# Recognition of an Alcaligenes lysozyme by a helical minibinder

The target, a lysozyme from Alcaligenes: MDLKTKLGAGVVSAAIALVAAWEGRSLIAYVDPVGIPTICDGYTQGVKLGDMVSPQRCDALTEQEVRRALSVVDRSVSYPLPDEVRVALSSFVYNVGAGAYANSTLLRKLRVRDIAGACQELDRWVYAGGRKLRGLERRRQAERQLCLSSLH

The starting minibinder, 93 residues long: SGAAEAEARRKIRLYAEELRLLRARYPRLQKRGSPPIVKQFKILLEALEFFFARFRRATNAGDQGRAEEYAFYYEYLRDSMRHYVRKLDRMGL

The site on the target was mostly helical. Small and nonpolar residues, including Gly10, Val11, Ala14, Ala17 and Leu18, formed its middle, with acidic patches at Asp59 and Glu63 and at Asp83 and Glu84. The C-terminal helix and tail completed the surface, which the binder met with its second and third helices.

All structures and binding effects were computed with a model, and none was measured. Each design was made from, and compared with, the parent sequence, meaning the best one up to that point.

## Helix 2 and its neighbors

The first design carried Arg54→His in helix 2, where the arginine had formed salt bridges with target Asp83 and Glu84. The swap was a large setback for predicted binding. No reliable complex emerged, probably because histidine, shorter and mostly uncharged, could not satisfy the acidic pair.

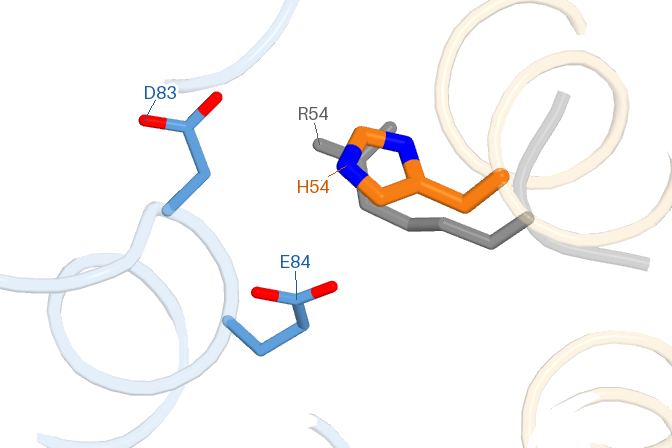
Arg54→His beside target Asp83 and Glu84, with the old side chain gray, the new one orange and target residues blue. In every panel, a dashed line is a polar contact in that particular model; the text counts only contacts that most of the models share.

The next design combined Phe50→His in helix 2 with Glu69→Phe and Tyr73→Leu in helix 3. On the target, Phe50 had covered Gly10, Val11, Ala14, Asp83 and Val87, Glu69 had grazed Gln145, and Tyr73 had lain against Leu18 while hydrogen-bonding to the Ala142 backbone. Predicted affinity was far lower than the parent's, and the binder's placement became uncertain. A polar ring on a largely nonpolar patch was one plausible cause, though no swap was isolated.

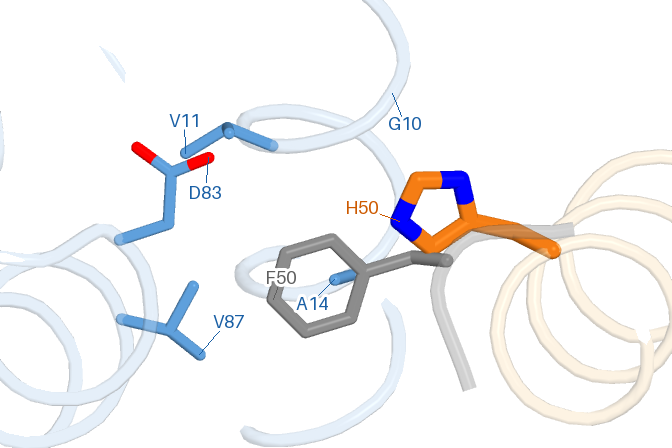
Phe50→His among target Gly10, Val11, Ala14, Asp83 and Val87.

Phe50→Leu and Glu69→Thr came with Ala47→Leu, whose alanine had lightly brushed target Ser13, Ala14 and Ala17. This form was predicted to grip much less tightly and had no dependable pose. Leucine may have crowded position 47 or covered less surface than the ring at 50.

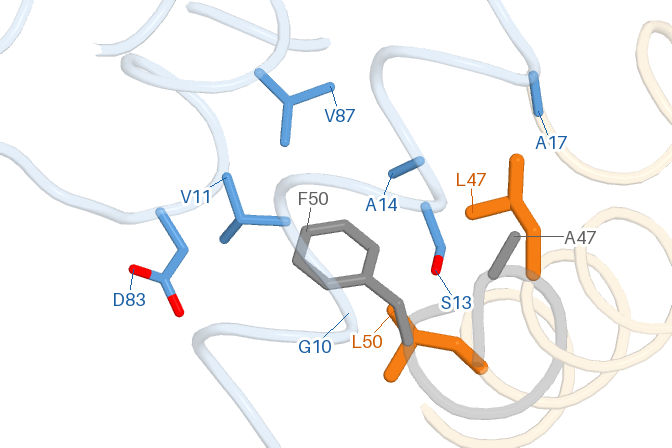
Phe50→Leu and Ala47→Leu near target Gly10, Ser13, Ala14, Ala17 and Val87.

Arg57→Lys altered a helix 2 residue that only just reached target Glu84. The swap was neutral for computed binding. Lysine made no lasting contact, suggesting that the original one had mattered little.

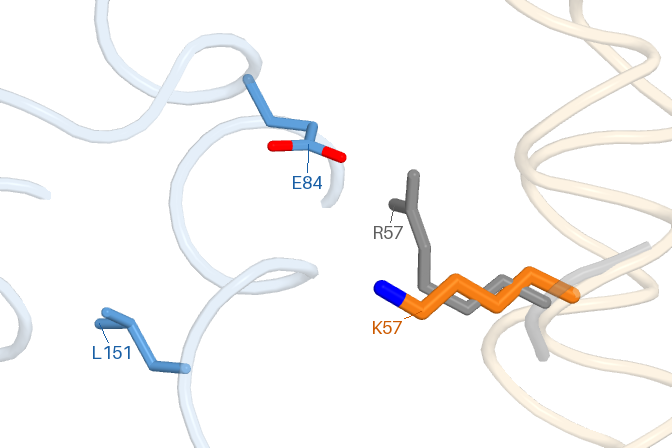
Arg57→Lys with target Glu84 and Leu151.

Glu46→Tyr replaced a helix 2 side chain hydrogen-bonded to target Ser13. Modelled affinity fell below the parent's. The pose was uncertain, but a bulky ring plausibly made a poor substitute for the carboxylate.

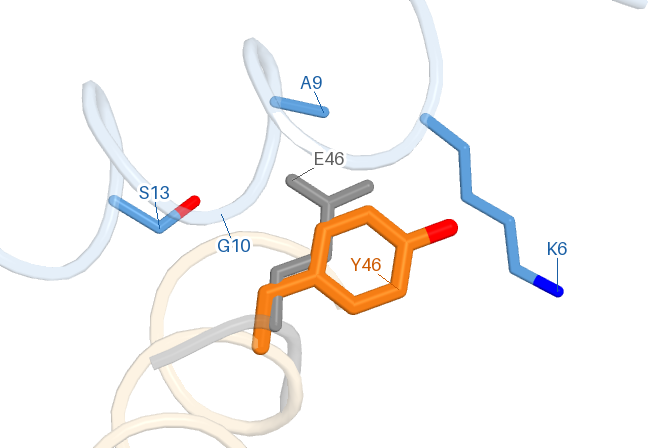
Glu46→Tyr near target Lys6, Ala9, Gly10 and Ser13.

Phe50→Ser, Arg54→Asn and Arg66→Ser were tried together. Besides the ring and salt bridges already described, they replaced a helix 3 arginine that had touched target Ser149 and hydrogen-bonded to the Leu148 backbone. The predicted grip was far weaker, with no trustworthy arrangement of the partners. Small polar residues presumably supplied neither the packing nor the charge, though their separate costs were unknown.

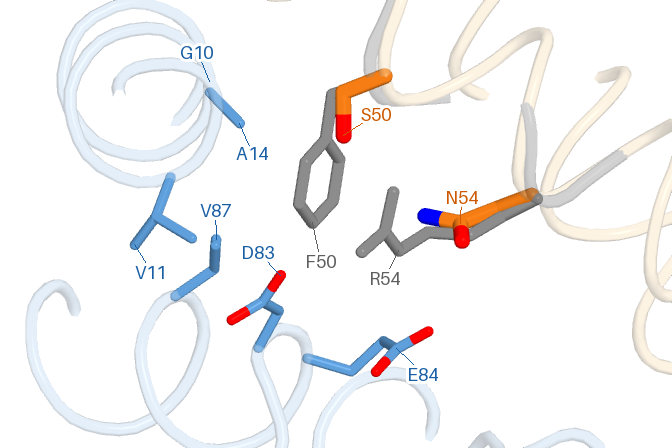
Phe50→Ser and Arg54→Asn, laid onto the parent's pose, near target Val11, Ala14, Asp83, Glu84 and Val87.

Glu46→Ala returned to the partner of target Ser13. It was a severe setback for modelled binding and left the pose unresolved. Since both a small and a large replacement fared poorly, loss of the carboxylate seemed a better explanation than crowding alone.

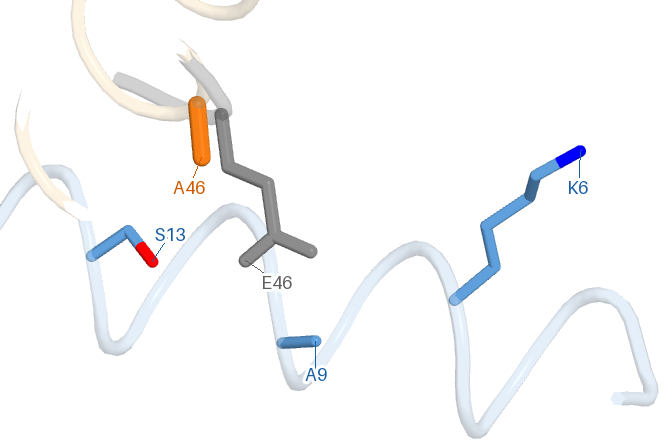
Glu46→Ala with target Lys6, Ala9 and Ser13.

## The target's C-terminal helix and Ser13

Still on the starting sequence, Glu69→Val changed the helix 3 residue that skimmed target Gln145. Predicted affinity was far higher, and this design became the parent sequence. Val69 settled against Gln145. Elsewhere, binder Phe51 gained contact with target Leu146, binder Tyr73 packed against target Ala142, and binder Tyr70 hydrogen-bonded to the target's Ser149 backbone. A compact, uncharged side chain may have let the helices sit closer. The earlier phenylalanine and threonine here had come with other swaps and offered no clean comparison.

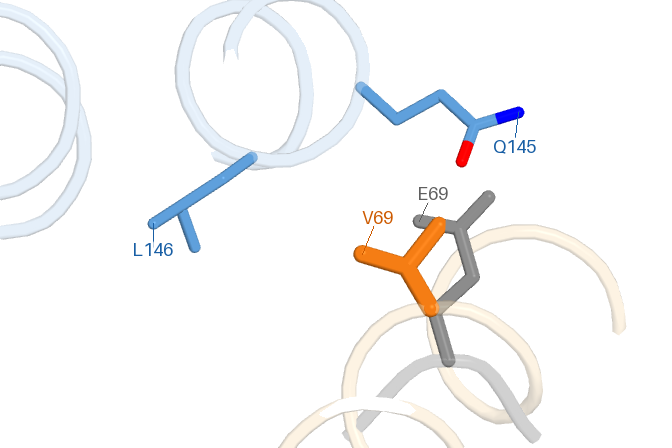
Glu69→Val beside target Gln145 and Leu146.

On this parent, Glu46→Lys reversed the charge of the residue bonded to target Ser13. The lysine form was predicted to hold less tightly. It merely grazed target Ala9 and Ser13, and although binder Val69 reached target Ser149, binder Tyr70 lost its bond to that residue's backbone. The glutamate's hydrogen bond again appeared hard to replace.

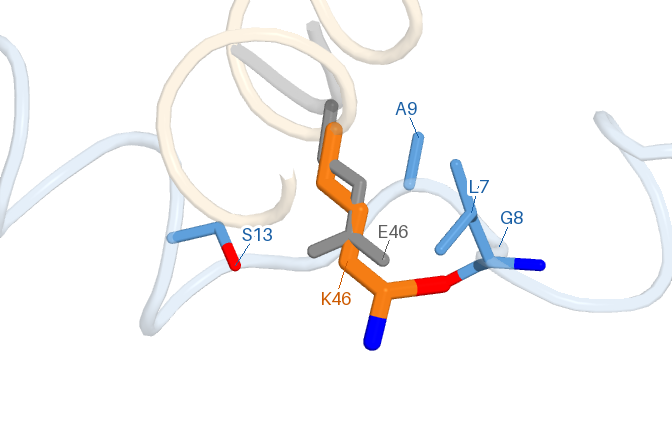
Glu46→Lys near target Leu7, Gly8, Ala9 and Ser13.

Tyr73→His shrank a ring that now rested on target Leu18, Ala142 and Leu146 and hydrogen-bonded to the backbone of Ala142 and Glu143. The swap improved predicted binding and was carried forward. Histidine kept the packing without those bonds in this model, while binder Tyr76 gained a hydrogen bond to the target's Ala21 backbone. The smaller ring may have eased the seating of helix 3.

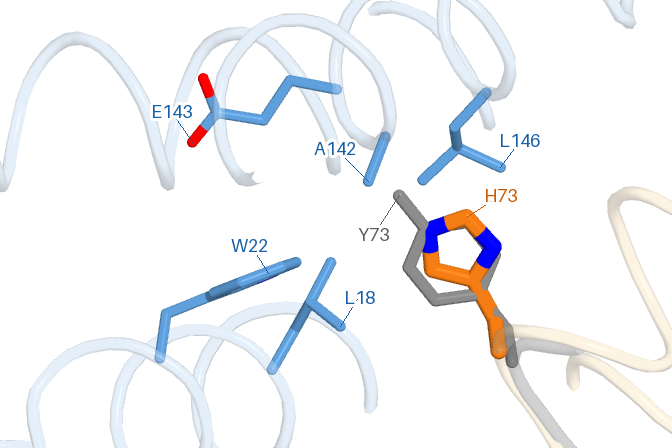
Tyr73→His among target Leu18, Trp22, Ala142, Glu143 and Leu146.

One helical turn away, Tyr70→His shrank a ring that leaned on target Ser149 and hydrogen-bonded to it and to Glu84. Computed affinity was similar, so the parent stood. Histidine made only glancing contact with target Glu84, Leu146 and Ser149. The tyrosine's bonds perhaps offered little advantage over bonds to water.

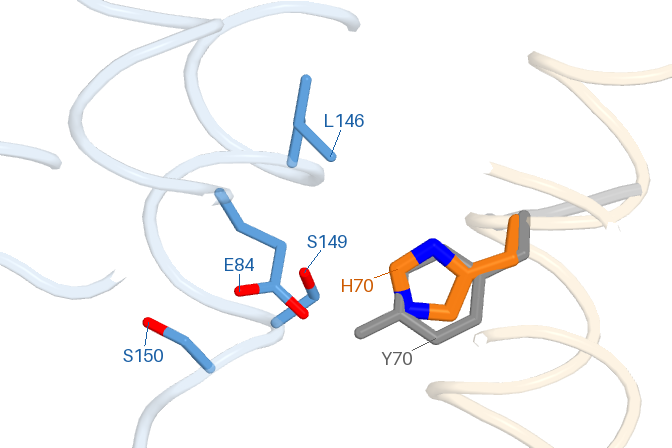
Tyr70→His with target Glu84, Leu146, Ser149 and Ser150.

## Around target Trp22, Asp59 and the tail

The next design joined Ile12→Leu, Lys39→Arg and Tyr76→Leu. Ile12, in helix 1, had no persistent target contact. Lys39, in helix 2, had paired with target Glu63, and Tyr76, in helix 3, had covered target Ala21 and Trp22 besides making its backbone bond. This form was predicted to grip more tightly and became the parent.

Leu12 stayed clear of the target, Arg39 kept the salt bridge despite approaching the like charge of target Arg67, and Leu76 kept the packing without the bond. Binder Phe72 gained contact with target Trp22 and Ala142, while binder Phe51 left target Ala14 and binder Tyr70 lost its bond to target Glu84. Better nonpolar fit around Trp22 was a possible reason, but no single swap could be credited.

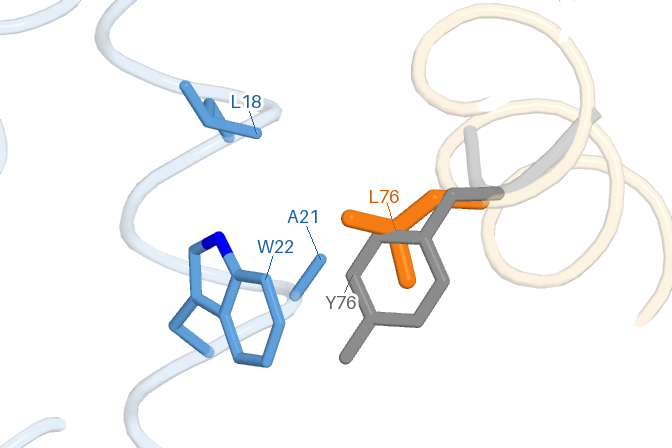
Tyr76→Leu beside target Leu18, Ala21 and Trp22.

Gln40→Lys changed a helix 2 residue lying against target Asp59. It was neutral for predicted binding and was not kept. Lysine added a salt bridge to Asp59, but repulsion from nearby target Arg25 may have cancelled the benefit.

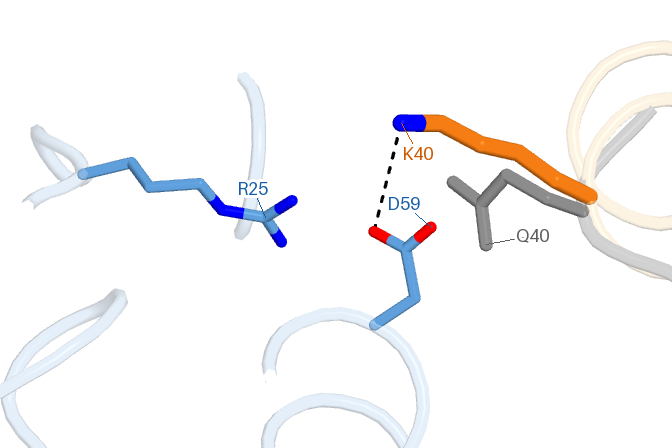
Gln40→Lys with target Arg25 and Asp59.

Ala47→Leu reappeared with His73→Gly and Leu76→Pro. Ala47 still brushed target Ser13, Ala14 and Ala17. His73 lay against target Leu18, Ala142 and Leu146, in this parent also bonding to the Ala142 backbone, and Leu76 covered target Ala21 and Trp22. Predicted affinity was far lower, and no convincing complex formed. Glycine and proline both tend to destabilize helices and may have disrupted helix 3, although crowding at 47 could also have contributed.

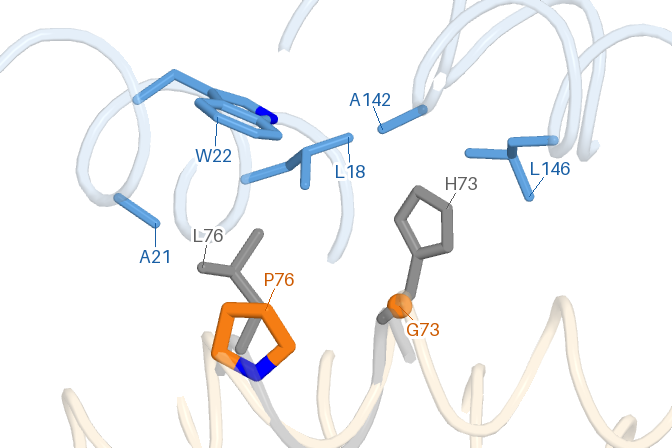
Leu76→Pro and His73→Gly, laid onto the parent's pose, near target Leu18, Ala21, Trp22, Ala142 and Leu146.

Arg66→Thr shortened a side chain that by now touched target His152 and hydrogen-bonded to it and to the backbone of Ser149 and Leu151. The threonine form was predicted to hold about as tightly, and the parent was retained. Threonine scarcely reached Ser149 and His152, while other contacts came and went. Bonds to a presumably mobile tail may have been worth little.

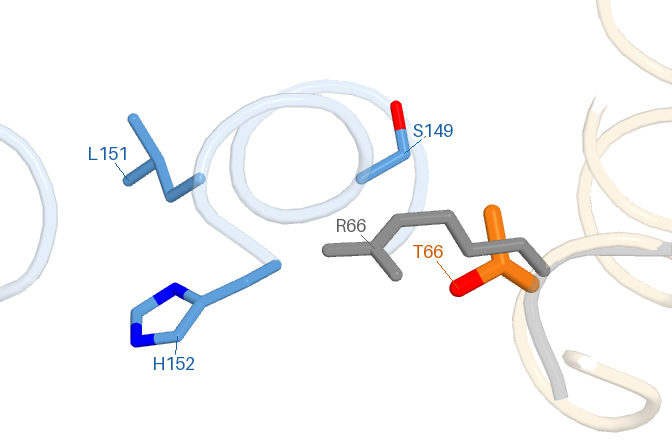
Arg66→Thr near target Ser149, Leu151 and His152.

Leu76→Lys put a charge on the residue covering target Ala21 and Trp22. The swap was neutral for modelled binding and was not adopted. Lysine preserved that packing, probably through the hydrocarbon part of its side chain.

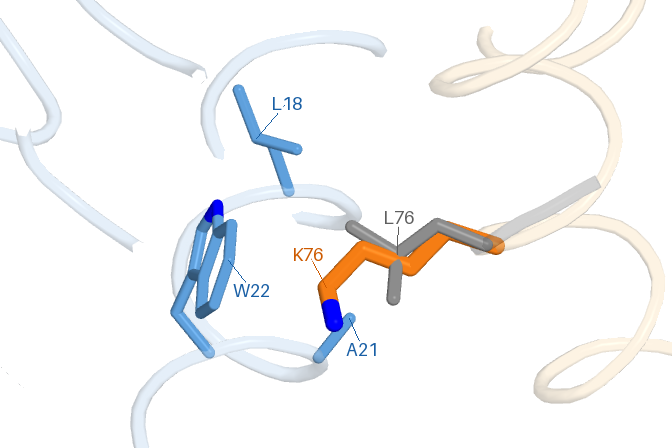
Leu76→Lys beside target Leu18, Ala21 and Trp22.

## The whole interface

The best design carried Ile12→Leu, Lys39→Arg, Glu69→Val, Tyr73→His and Tyr76→Leu. Its predicted binding was far better than that of the start, and its interface was modelled with confidence.

Its sequence: SGAAEAEARRKLRLYAEELRLLRARYPRLQKRGSPPIVRQFKILLEALEFFFARFRRATNAGDQGRAEVYAFHYELLRDSMRHYVRKLDRMGL

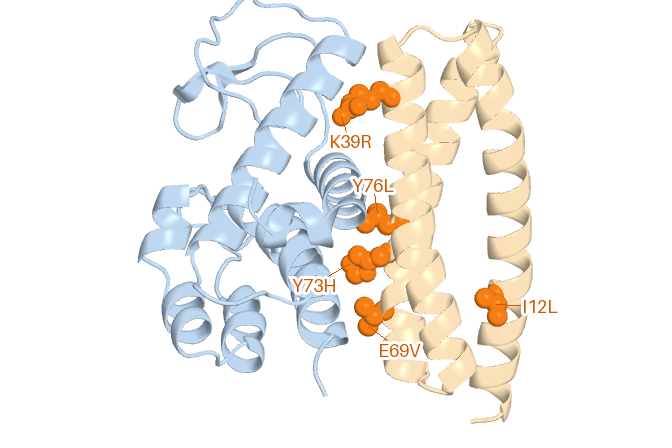
The final complex, with the target pale blue, the binder pale orange and side chains that differ from the start as orange spheres.

On binder helix 2, the predictions favored glutamate at 46 for target Ser13 and arginine at 54 for target Asp83 and Glu84. They also favored keeping phenylalanine at 50 over the largely nonpolar patch, though it was changed only in combinations. A positive residue at 39 paired with target Glu63 in both the starting and best designs.

On helix 3, they favored a compact valine at 69 against target Gln145, histidine at 73 against target Leu18, Ala142 and Leu146, and a side chain at 76 able to cover target Ala21 and Trp22. Binder positions 40, 57, 66 and 70 tolerated the single swaps tried. The predictions weighed against replacing Glu46 or Arg54, and against combinations that removed Phe50, enlarged Ala47, or put glycine and proline into helix 3.